Student: The target is holo-[acyl-carrier-protein] synthase: MKRAPEAACVLGTGIDLVENDRMKETLAEWAGRFRNRVFLEDEQRYCESKAEPWRHYAGRFAVKEAVSKAFGTGVGEHIGWLDIEVLRDPDTGAPEVRLSEKGRKLAASRGVHRVLASLSHTRHYAVAHALLVGESSGREQ

The starting nanobody is: QLQLVESGGGLVQAGGSMRLSCAASRNIRSYDLGWHRQAPGKQRELVAKIEGGVPSYADSVKGRFTISRDNTKNTVYLQMNSLKVEDTAVYYCAAYDISEIETYWGQGTQVTVSS

Here is the predicted structure of the unmutated complex.
């Protein structure tokens, strides 16, 4: 017996906007532990390779916040900044999200199979959007 | 909005001690905290900060100044010992909200060290 294709469902959405100048100020004033508290080593290496690192840090921060909002928790006890890794698709440059074990457990508990993200920049802002995608609970017989 | 109000500044002789206080309008447990200063004709500079609960200091004040906080009183302190004339400045309290990417500043308190 063949199963009908299951429909994808949006289980959550989140958006975040980060001012590039605020990120620049943060990296100058609070640099001691900020980078390591928010960003994984590979994320820092990527951002520091750019002419204007603060814009790329702002983008990754926005993605992390958008993902945490999509779960409905915000960054905190249930999912932290280091639980949300922002990767770059080598072919397209688009953001890709990888969750830690803790993040994957949260996603599983909510029926989330995929976390999608999009990121855009202006001179002044980084904006990110996140979608949590899972399968419909309905089944066809 | 978080509001910060400094107090405790004034005139003190070189070699003396002074304690600055910074009262916050709400709970400061989750903030990184700091003190900066600006001498006449100079740029504002970091003096001391607490990041993730760990204090650190500018080289010019190490061993003489101590930053601390009292979360029950929502207050940040700067204990300044062995004061030197070059410590004369307006001292500003700062608090950083990592989730909002926002630094809040106080209005400043004058510290004058006389020889």
């Amino acid at each position: 017996m063949k199963r009908a294709p299951e429909a994808a469902c949006v289980l959550g959405t989140g958006i975040d906007l980060v001012e590039n100048d605020r990120m620049k100020e943060t990296l100058a004033e609070w640099a001691g532990r900020f980078r390591n508290r928010v960003f994984l080593e590979d994320e820092q290496r990527y951002c520091e390779s750019k002419a204007e690192p603060w814009r790329h840090y702002a983008g990754r921060f926005a993605v992390k916040e958008a993902v945490s909002k999509a779960f409905g928790t915000g960054v905190g006890e249930h999912i932290g900044w280091l639980d949300i890794e922002v990767l770059r698709d080598p072919d397209t440059g688009a953001p890709e999200v990888r969750l830690s074990e803790k993040g994957r457990k949260l996603a599983a508990s909510r029926g989330v199979h995929r976390v999608l993200a999009s990121l855009s920049h202006t001179r002044h802002y980084a904006v990110a959007h996140a979608l949590l995608v899972g399968e419909s609970s309905g089944r066809e017989q | 909005q978080l509001q910060l109000v400094e107090s405790g500044g004034g005139l003190v002789q070189a070699g003396g001690s002074m304690r600055l206080s910074c009262a916050a309008s709400r709970n400061i447990r989750s903030y990184d905290l700091g003190w900066h200063r600006q001498a006449p004709g100079k740029q504002r500079e970091l003096v001391a900060k607490i990041e993730g609960g760990v204090p650190s200091y500018a080289d010019s004040v190490k061993g003489r100044f101590t930053i601390s906080r009292d979360n029950t009183k929502n207050t940040v302190y700067l204990q300044m010992n062995s004061l030197k004339v070059e410590d004369t400045a307006v001292y500003y309290c700062a608090a950083y909200d990592i989730s909002e990417i926002e630094t809040y500043w106080g209005q400043g308190t004058q510290v004058t060290v006389s020889s």

Tutor: Every structure and outcome here is computed, and none has been confirmed by experiment.

Student: Numbering sequentially along each chain, the first candidate swaps binder tyrosine 96 to phenylalanine. Does it bind more poorly, as my colleague thinks?

Tutor: No, it is predicted to bind more strongly and becomes the template, our best design so far. This CDR3 residue gives up a hydrogen bond to target Thr26, but its ring still rests against Thr26, Trp30 and Phe34. That largely nonpolar patch may suit a ring without a hydroxyl.

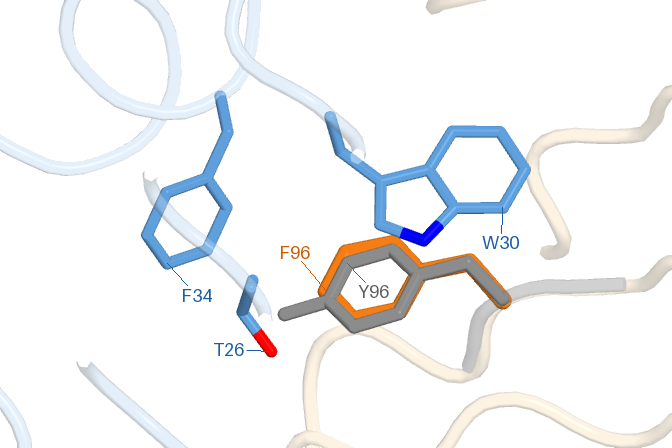
Tyrosine 96 to phenylalanine beside target Thr26, Trp30 and Phe34, with the old side chain gray, the new orange and the target's residues blue. Throughout, dashed lines are the polar contacts of just the one model drawn; the text counts only contacts that most of the models share.

Student: Does swapping aspartate 32 to glycine, glycine 34 to tyrosine and glutamate 51 to alanine improve binding?

Tutor: No, a large regression is predicted. In the template, binder Asp32 and Glu51 flank target Trp30, and Asp32 forms a salt bridge with target Arg37. Trimming them may remove that support, but the candidate cannot be placed reliably, and no single swap can be blamed.

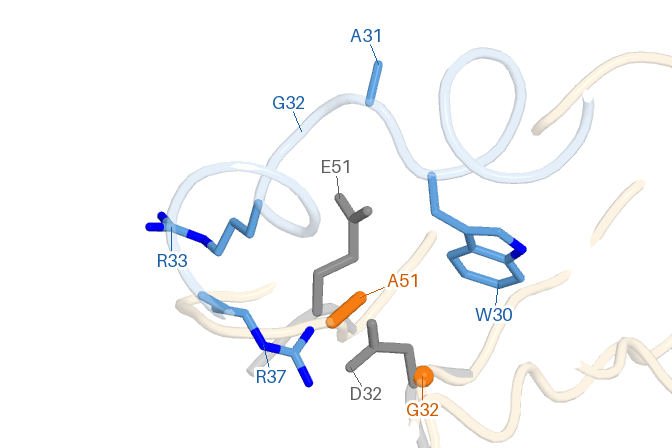
Glutamate 51 to alanine and aspartate 32 to glycine, overlaid on the template's pose near target Trp30, Arg33 and Arg37.

Student: Do glycine 34 to tyrosine and lysine 49 to valine make a weaker or stronger partner?

Tutor: Weaker, the prediction suggests. Binder Tyr34 gains contact with target Trp30, but Val49 loses the lysine's contact with that ring and its hydrogen bond to the target's Glu29 backbone. Binder His36 also lets go of Glu29, and Asp32 and Glu51 leave Trp30. These losses probably outweigh the gains.

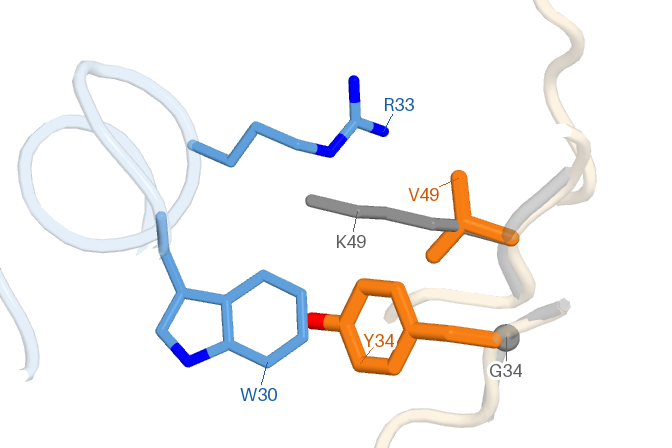
Lysine 49 to valine and glycine 34 to tyrosine near target Trp30 and Arg33, with the template overlaid on the new pose.

Student: What's the verdict on phenylalanine 96 to tyrosine with glutamate 102 to glutamine?

Tutor: No real change in predicted binding, so the template stays. Tyr96 regains its hydrogen bond to target Thr26, while Gln102 replaces a salt bridge to target Arg22 with a hydrogen bond. Since tyrosine alone ranks below phenylalanine, the glutamine may be compensating.

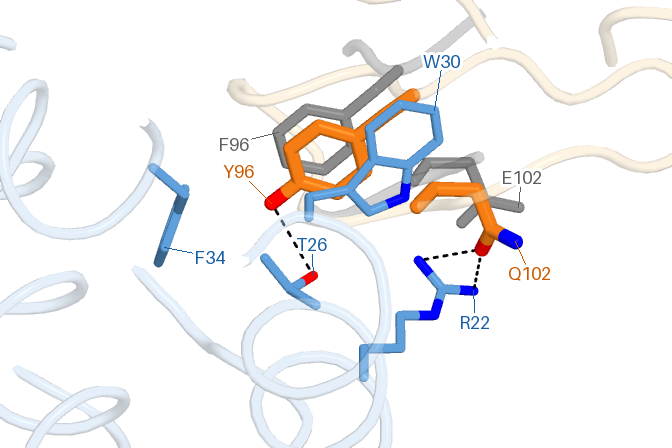
Phenylalanine 96 to tyrosine and glutamate 102 to glutamine, with target Arg22, Thr26, Trp30 and Phe34.

Student: Which way does affinity move with phenylalanine 96 to leucine?

Tutor: Predicted affinity stays put, and the template keeps Phe96. Leucine reaches the same target residues, Thr26, Trp30 and Phe34, so an aromatic ring seems optional if a nonpolar side chain covers the patch.

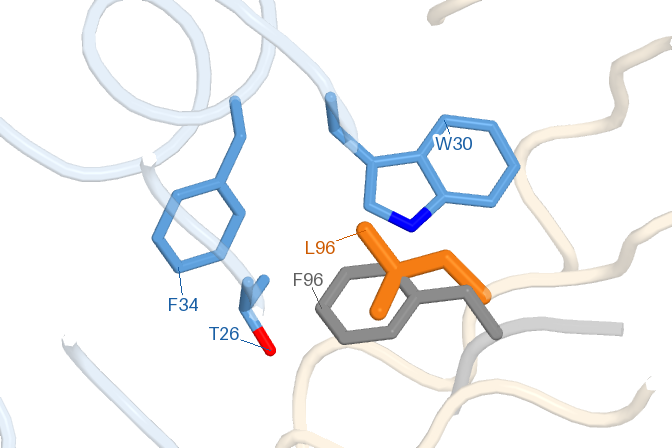
Phenylalanine 96 to leucine beside target Thr26, Trp30 and Phe34.

Student: Is valine 54 to methionine with phenylalanine 96 to isoleucine an improvement or a regression?

Tutor: A large predicted regression. In CDR2, Met54 loses valine's contact with target Arg33. Ile96 keeps target Thr26 and Trp30 but misses Phe34, as binder Ile101 now does too. Isoleucine branches nearer the backbone than leucine and may fit less well, though either swap could be responsible.

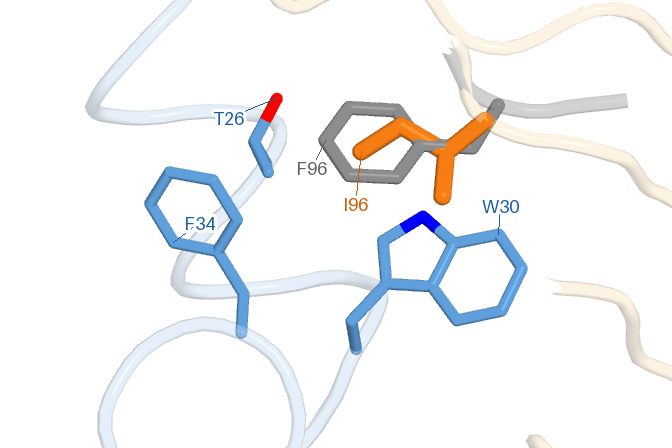
Phenylalanine 96 to isoleucine beside target Thr26, Trp30 and Phe34.

Student: My colleague expects poorer binding from serine 30 to aspartate with isoleucine 101 to leucine. Do you agree?

Tutor: No, predicted binding is stronger, and both swaps enter the template. Leu101 loses a backbone hydrogen bond to target Arg22, yet still nestles against Arg22, Met23, Phe34 and Phe61 and adds Thr26. In CDR1, Asp30 grazes target Arg37, where serine has no lasting contact. Better shape, complementary charge or both could help.

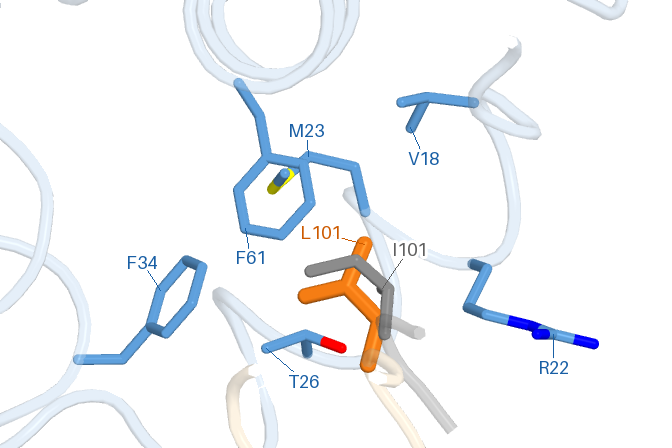
Isoleucine 101 to leucine among target Arg22, Met23, Thr26, Phe34 and Phe61.

Student: Does aspartate 32 to threonine improve binding?

Tutor: No, it is a predicted regression. Threonine still touches target Trp30, but its neighbors rearrange. Binder His36 and Lys49 lose their hydrogen bonds to target Glu29, and binder Glu51 leaves Trp30 and pairs with target Arg37. Aspartate may help organize this polar network.

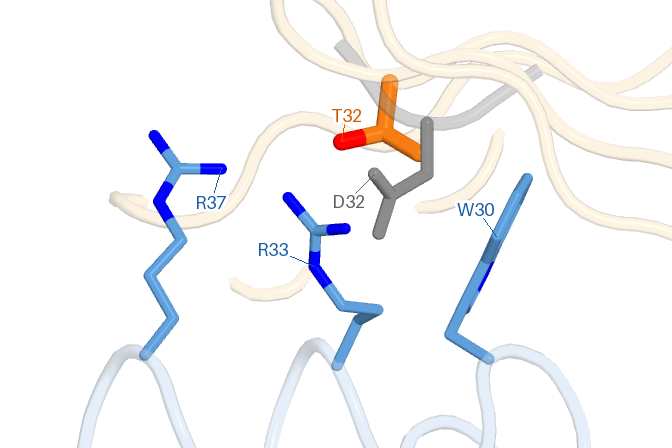
Aspartate 32 to threonine near target Trp30, Arg33 and Arg37.

Student: Is the candidate with glycine 52 to proline a weaker or stronger partner?

Tutor: Weaker, as modelled. This CDR2 position merely brushes the target, at Arg33 before and Arg37 after. However, the hydrogen bonds to target Glu29 disappear again, along with binder Glu51's contact with Trp30. Proline's restricted backbone may reshape the loop.

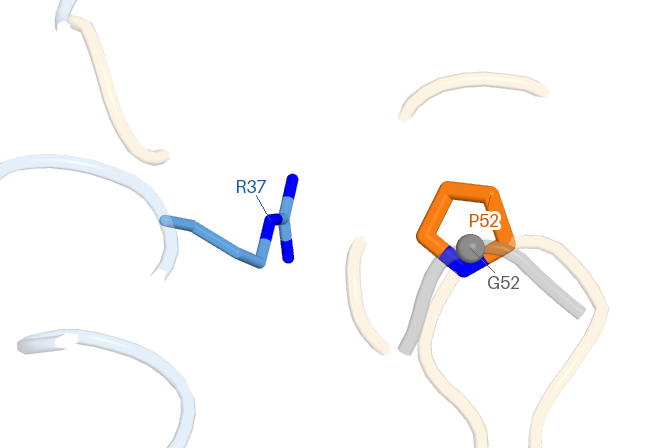
Glycine 52 to proline near target Arg37, with the template overlaid on the new pose.

Student: What's the verdict on aspartate 32 to glutamate, glutamate 51 to methionine and phenylalanine 96 to tryptophan?

Tutor: Unfavorable: far weaker predicted binding, with no dependable structure for the complex. All three original residues lie against target Trp30, and Glu51 also hydrogen-bonds to the target's Gly32 backbone. Crowding and loss of that bond are plausible causes.

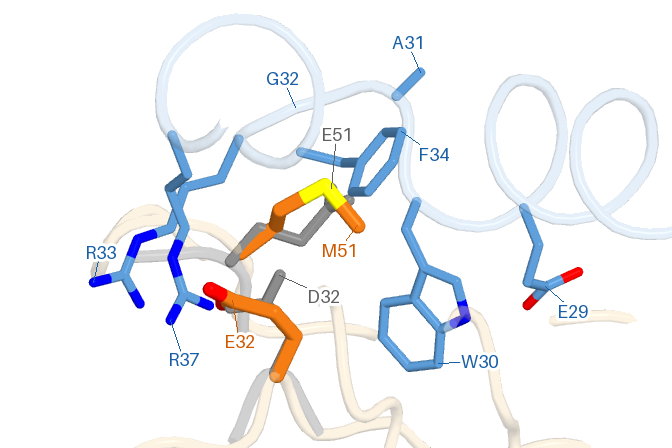
Glutamate 51 to methionine and aspartate 32 to glutamate, overlaid on the template's pose near target Trp30, Gly32 and Arg33.

Student: Where does affinity go with glycine 34 to leucine, phenylalanine 96 to aspartate and leucine 101 to phenylalanine?

Tutor: Sharply downward in the prediction, and the binder shifts. Asp96 pairs with target Arg33 but abandons Thr26 and Phe34. Binder Leu34 finds no lasting partner, while Phe101 keeps leucine's contacts. A charge probably suits the nonpolar patch poorly, although its effect is not isolated.

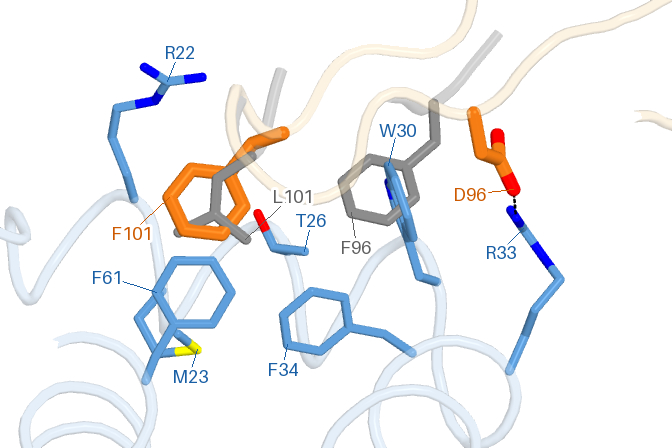
Leucine 101 to phenylalanine and phenylalanine 96 to aspartate, with target Thr26, Trp30, Arg33, Phe34 and Phe61.

Student: Is glutamate 100 to proline with glutamate 102 to glutamine an improvement or a regression?

Tutor: A predicted improvement, and both swaps join the template. Gln102 gives up the salt bridge to target Arg22, but Pro100 makes a backbone hydrogen bond to that arginine, which Glu100 only skims. Binder Ser99 gains a hydrogen bond to target Glu65 and contact with Trp81. Proline may steady CDR3 in a useful shape.

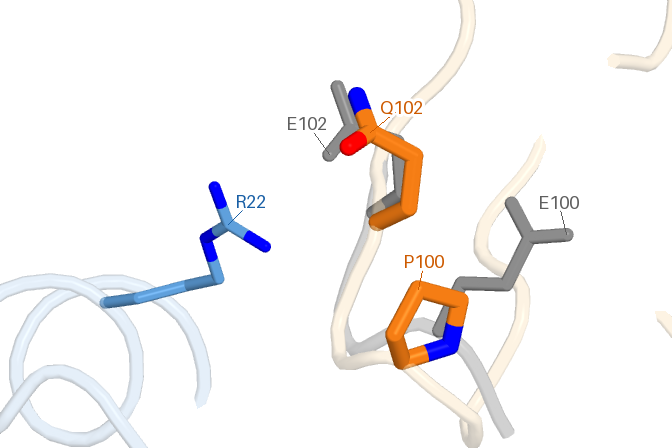
Glutamate 102 to glutamine and glutamate 100 to proline beside target Arg22.

Student: My colleague suspects that arginine 29 to isoleucine, serine 56 to threonine and aspartate 97 to serine weaken binding. Is that so?

Tutor: No, predicted binding strengthens, and the template takes all three. None of these positions holds a lasting target contact before or after. Binder Glu51 gains contact with target Arg33, but the contacts do not really explain the result.

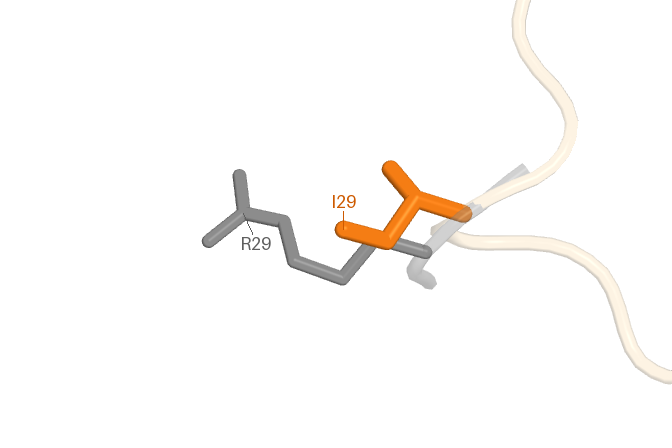
Arginine 29 to isoleucine, with no target residue close enough to draw.

Student: Do leucine 33 to glutamine, phenylalanine 96 to threonine and isoleucine 98 to phenylalanine bring an improvement?

Tutor: No, a large predicted regression, without a trustworthy binding position. In the template, Leu33 hardly reaches target Trp30, whereas Ile98 fits among target Phe34, Arg37, Val38, Phe61 and Trp81. A ring may crowd that space, and threonine may be too small and polar to replace Phe96.

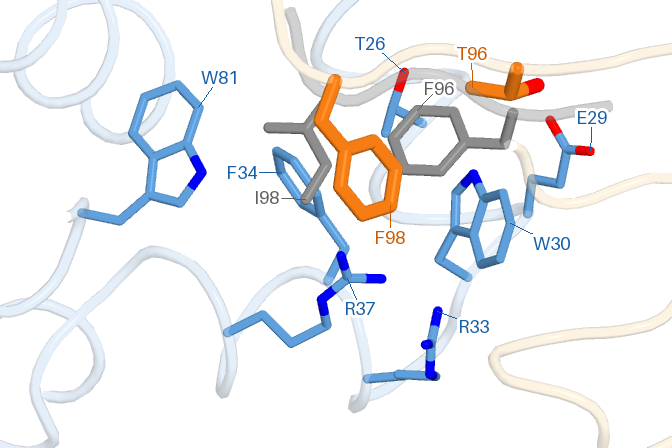
Isoleucine 98 to phenylalanine and phenylalanine 96 to threonine, with target Thr26, Trp30, Phe34 and Trp81.

Student: Do glycine 53 to aspartate, proline 100 to leucine and glutamine 102 to arginine make a weaker or stronger partner?

Tutor: Far weaker, by prediction. Arg102 brings a positive charge close to target Arg22, which Leu100 only grazes, and Asp53 makes no lasting contact. Binder Ser99 loses target Glu65 and Trp81, and binder Ile98 loses Phe61. Repulsion may contribute, as may altered loop shape, since Pro100 has no stable contact of its own in this template.

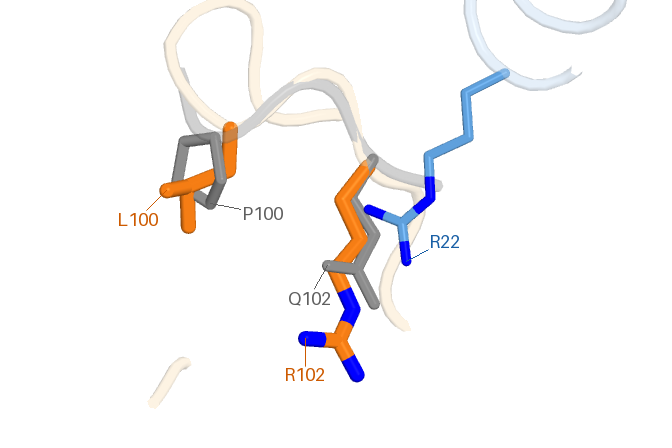
Glutamine 102 to arginine and proline 100 to leucine beside target Arg22.

Student: Which design comes out best overall?

Tutor: The template carrying Ile29, Asp30, Thr56, Phe96, Ser97, Pro100, Leu101 and Gln102. It has a confidently modelled interface and is predicted to bind far better than the start: QLQLVESGGGLVQAGGSMRLSCAASRNIIDYDLGWHRQAPGKQRELVAKIEGGVPTYADSVKGRFTISRDNTKNTVYLQMNSLKVEDTAVYYCAAFSISPLQTYWGQGTQVTVSS

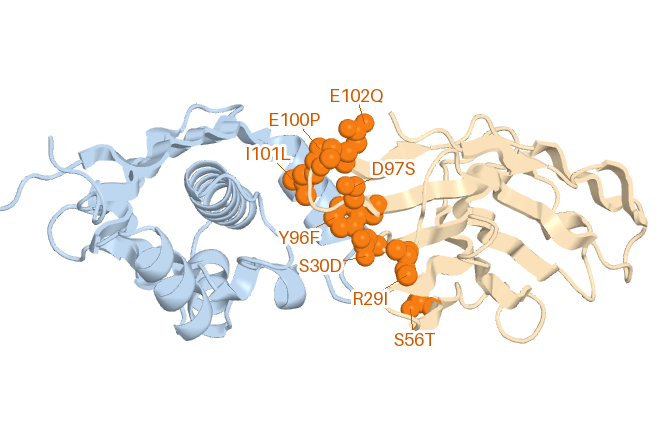
The final complex, with the target pale blue, the binder pale orange and side chains that differ from the start as orange spheres.

Student: So what does this target want from a binder?

Tutor: The predictions favor nonpolar CDR3 side chains around target Phe34: phenylalanine or leucine at 96, isoleucine at 98 and leucine at 101. Alongside them, they favor Pro100 paired with neutral Gln102, with Ser99 reaching target Glu65 and Trp81. They also favor keeping binder Asp32, Lys49 and Glu51 around target Trp30, with His36 and Lys49 hydrogen-bonded to target Glu29.

In the binder, they disfavor threonine at 32 and proline at 52. Less certainly, because these swaps come in groups, they argue against shortening Asp32, Lys49 or Glu51, a charged or beta-branched residue at 96, extra bulk at 34, 96 or 98, and a positive charge at 102 facing target Arg22.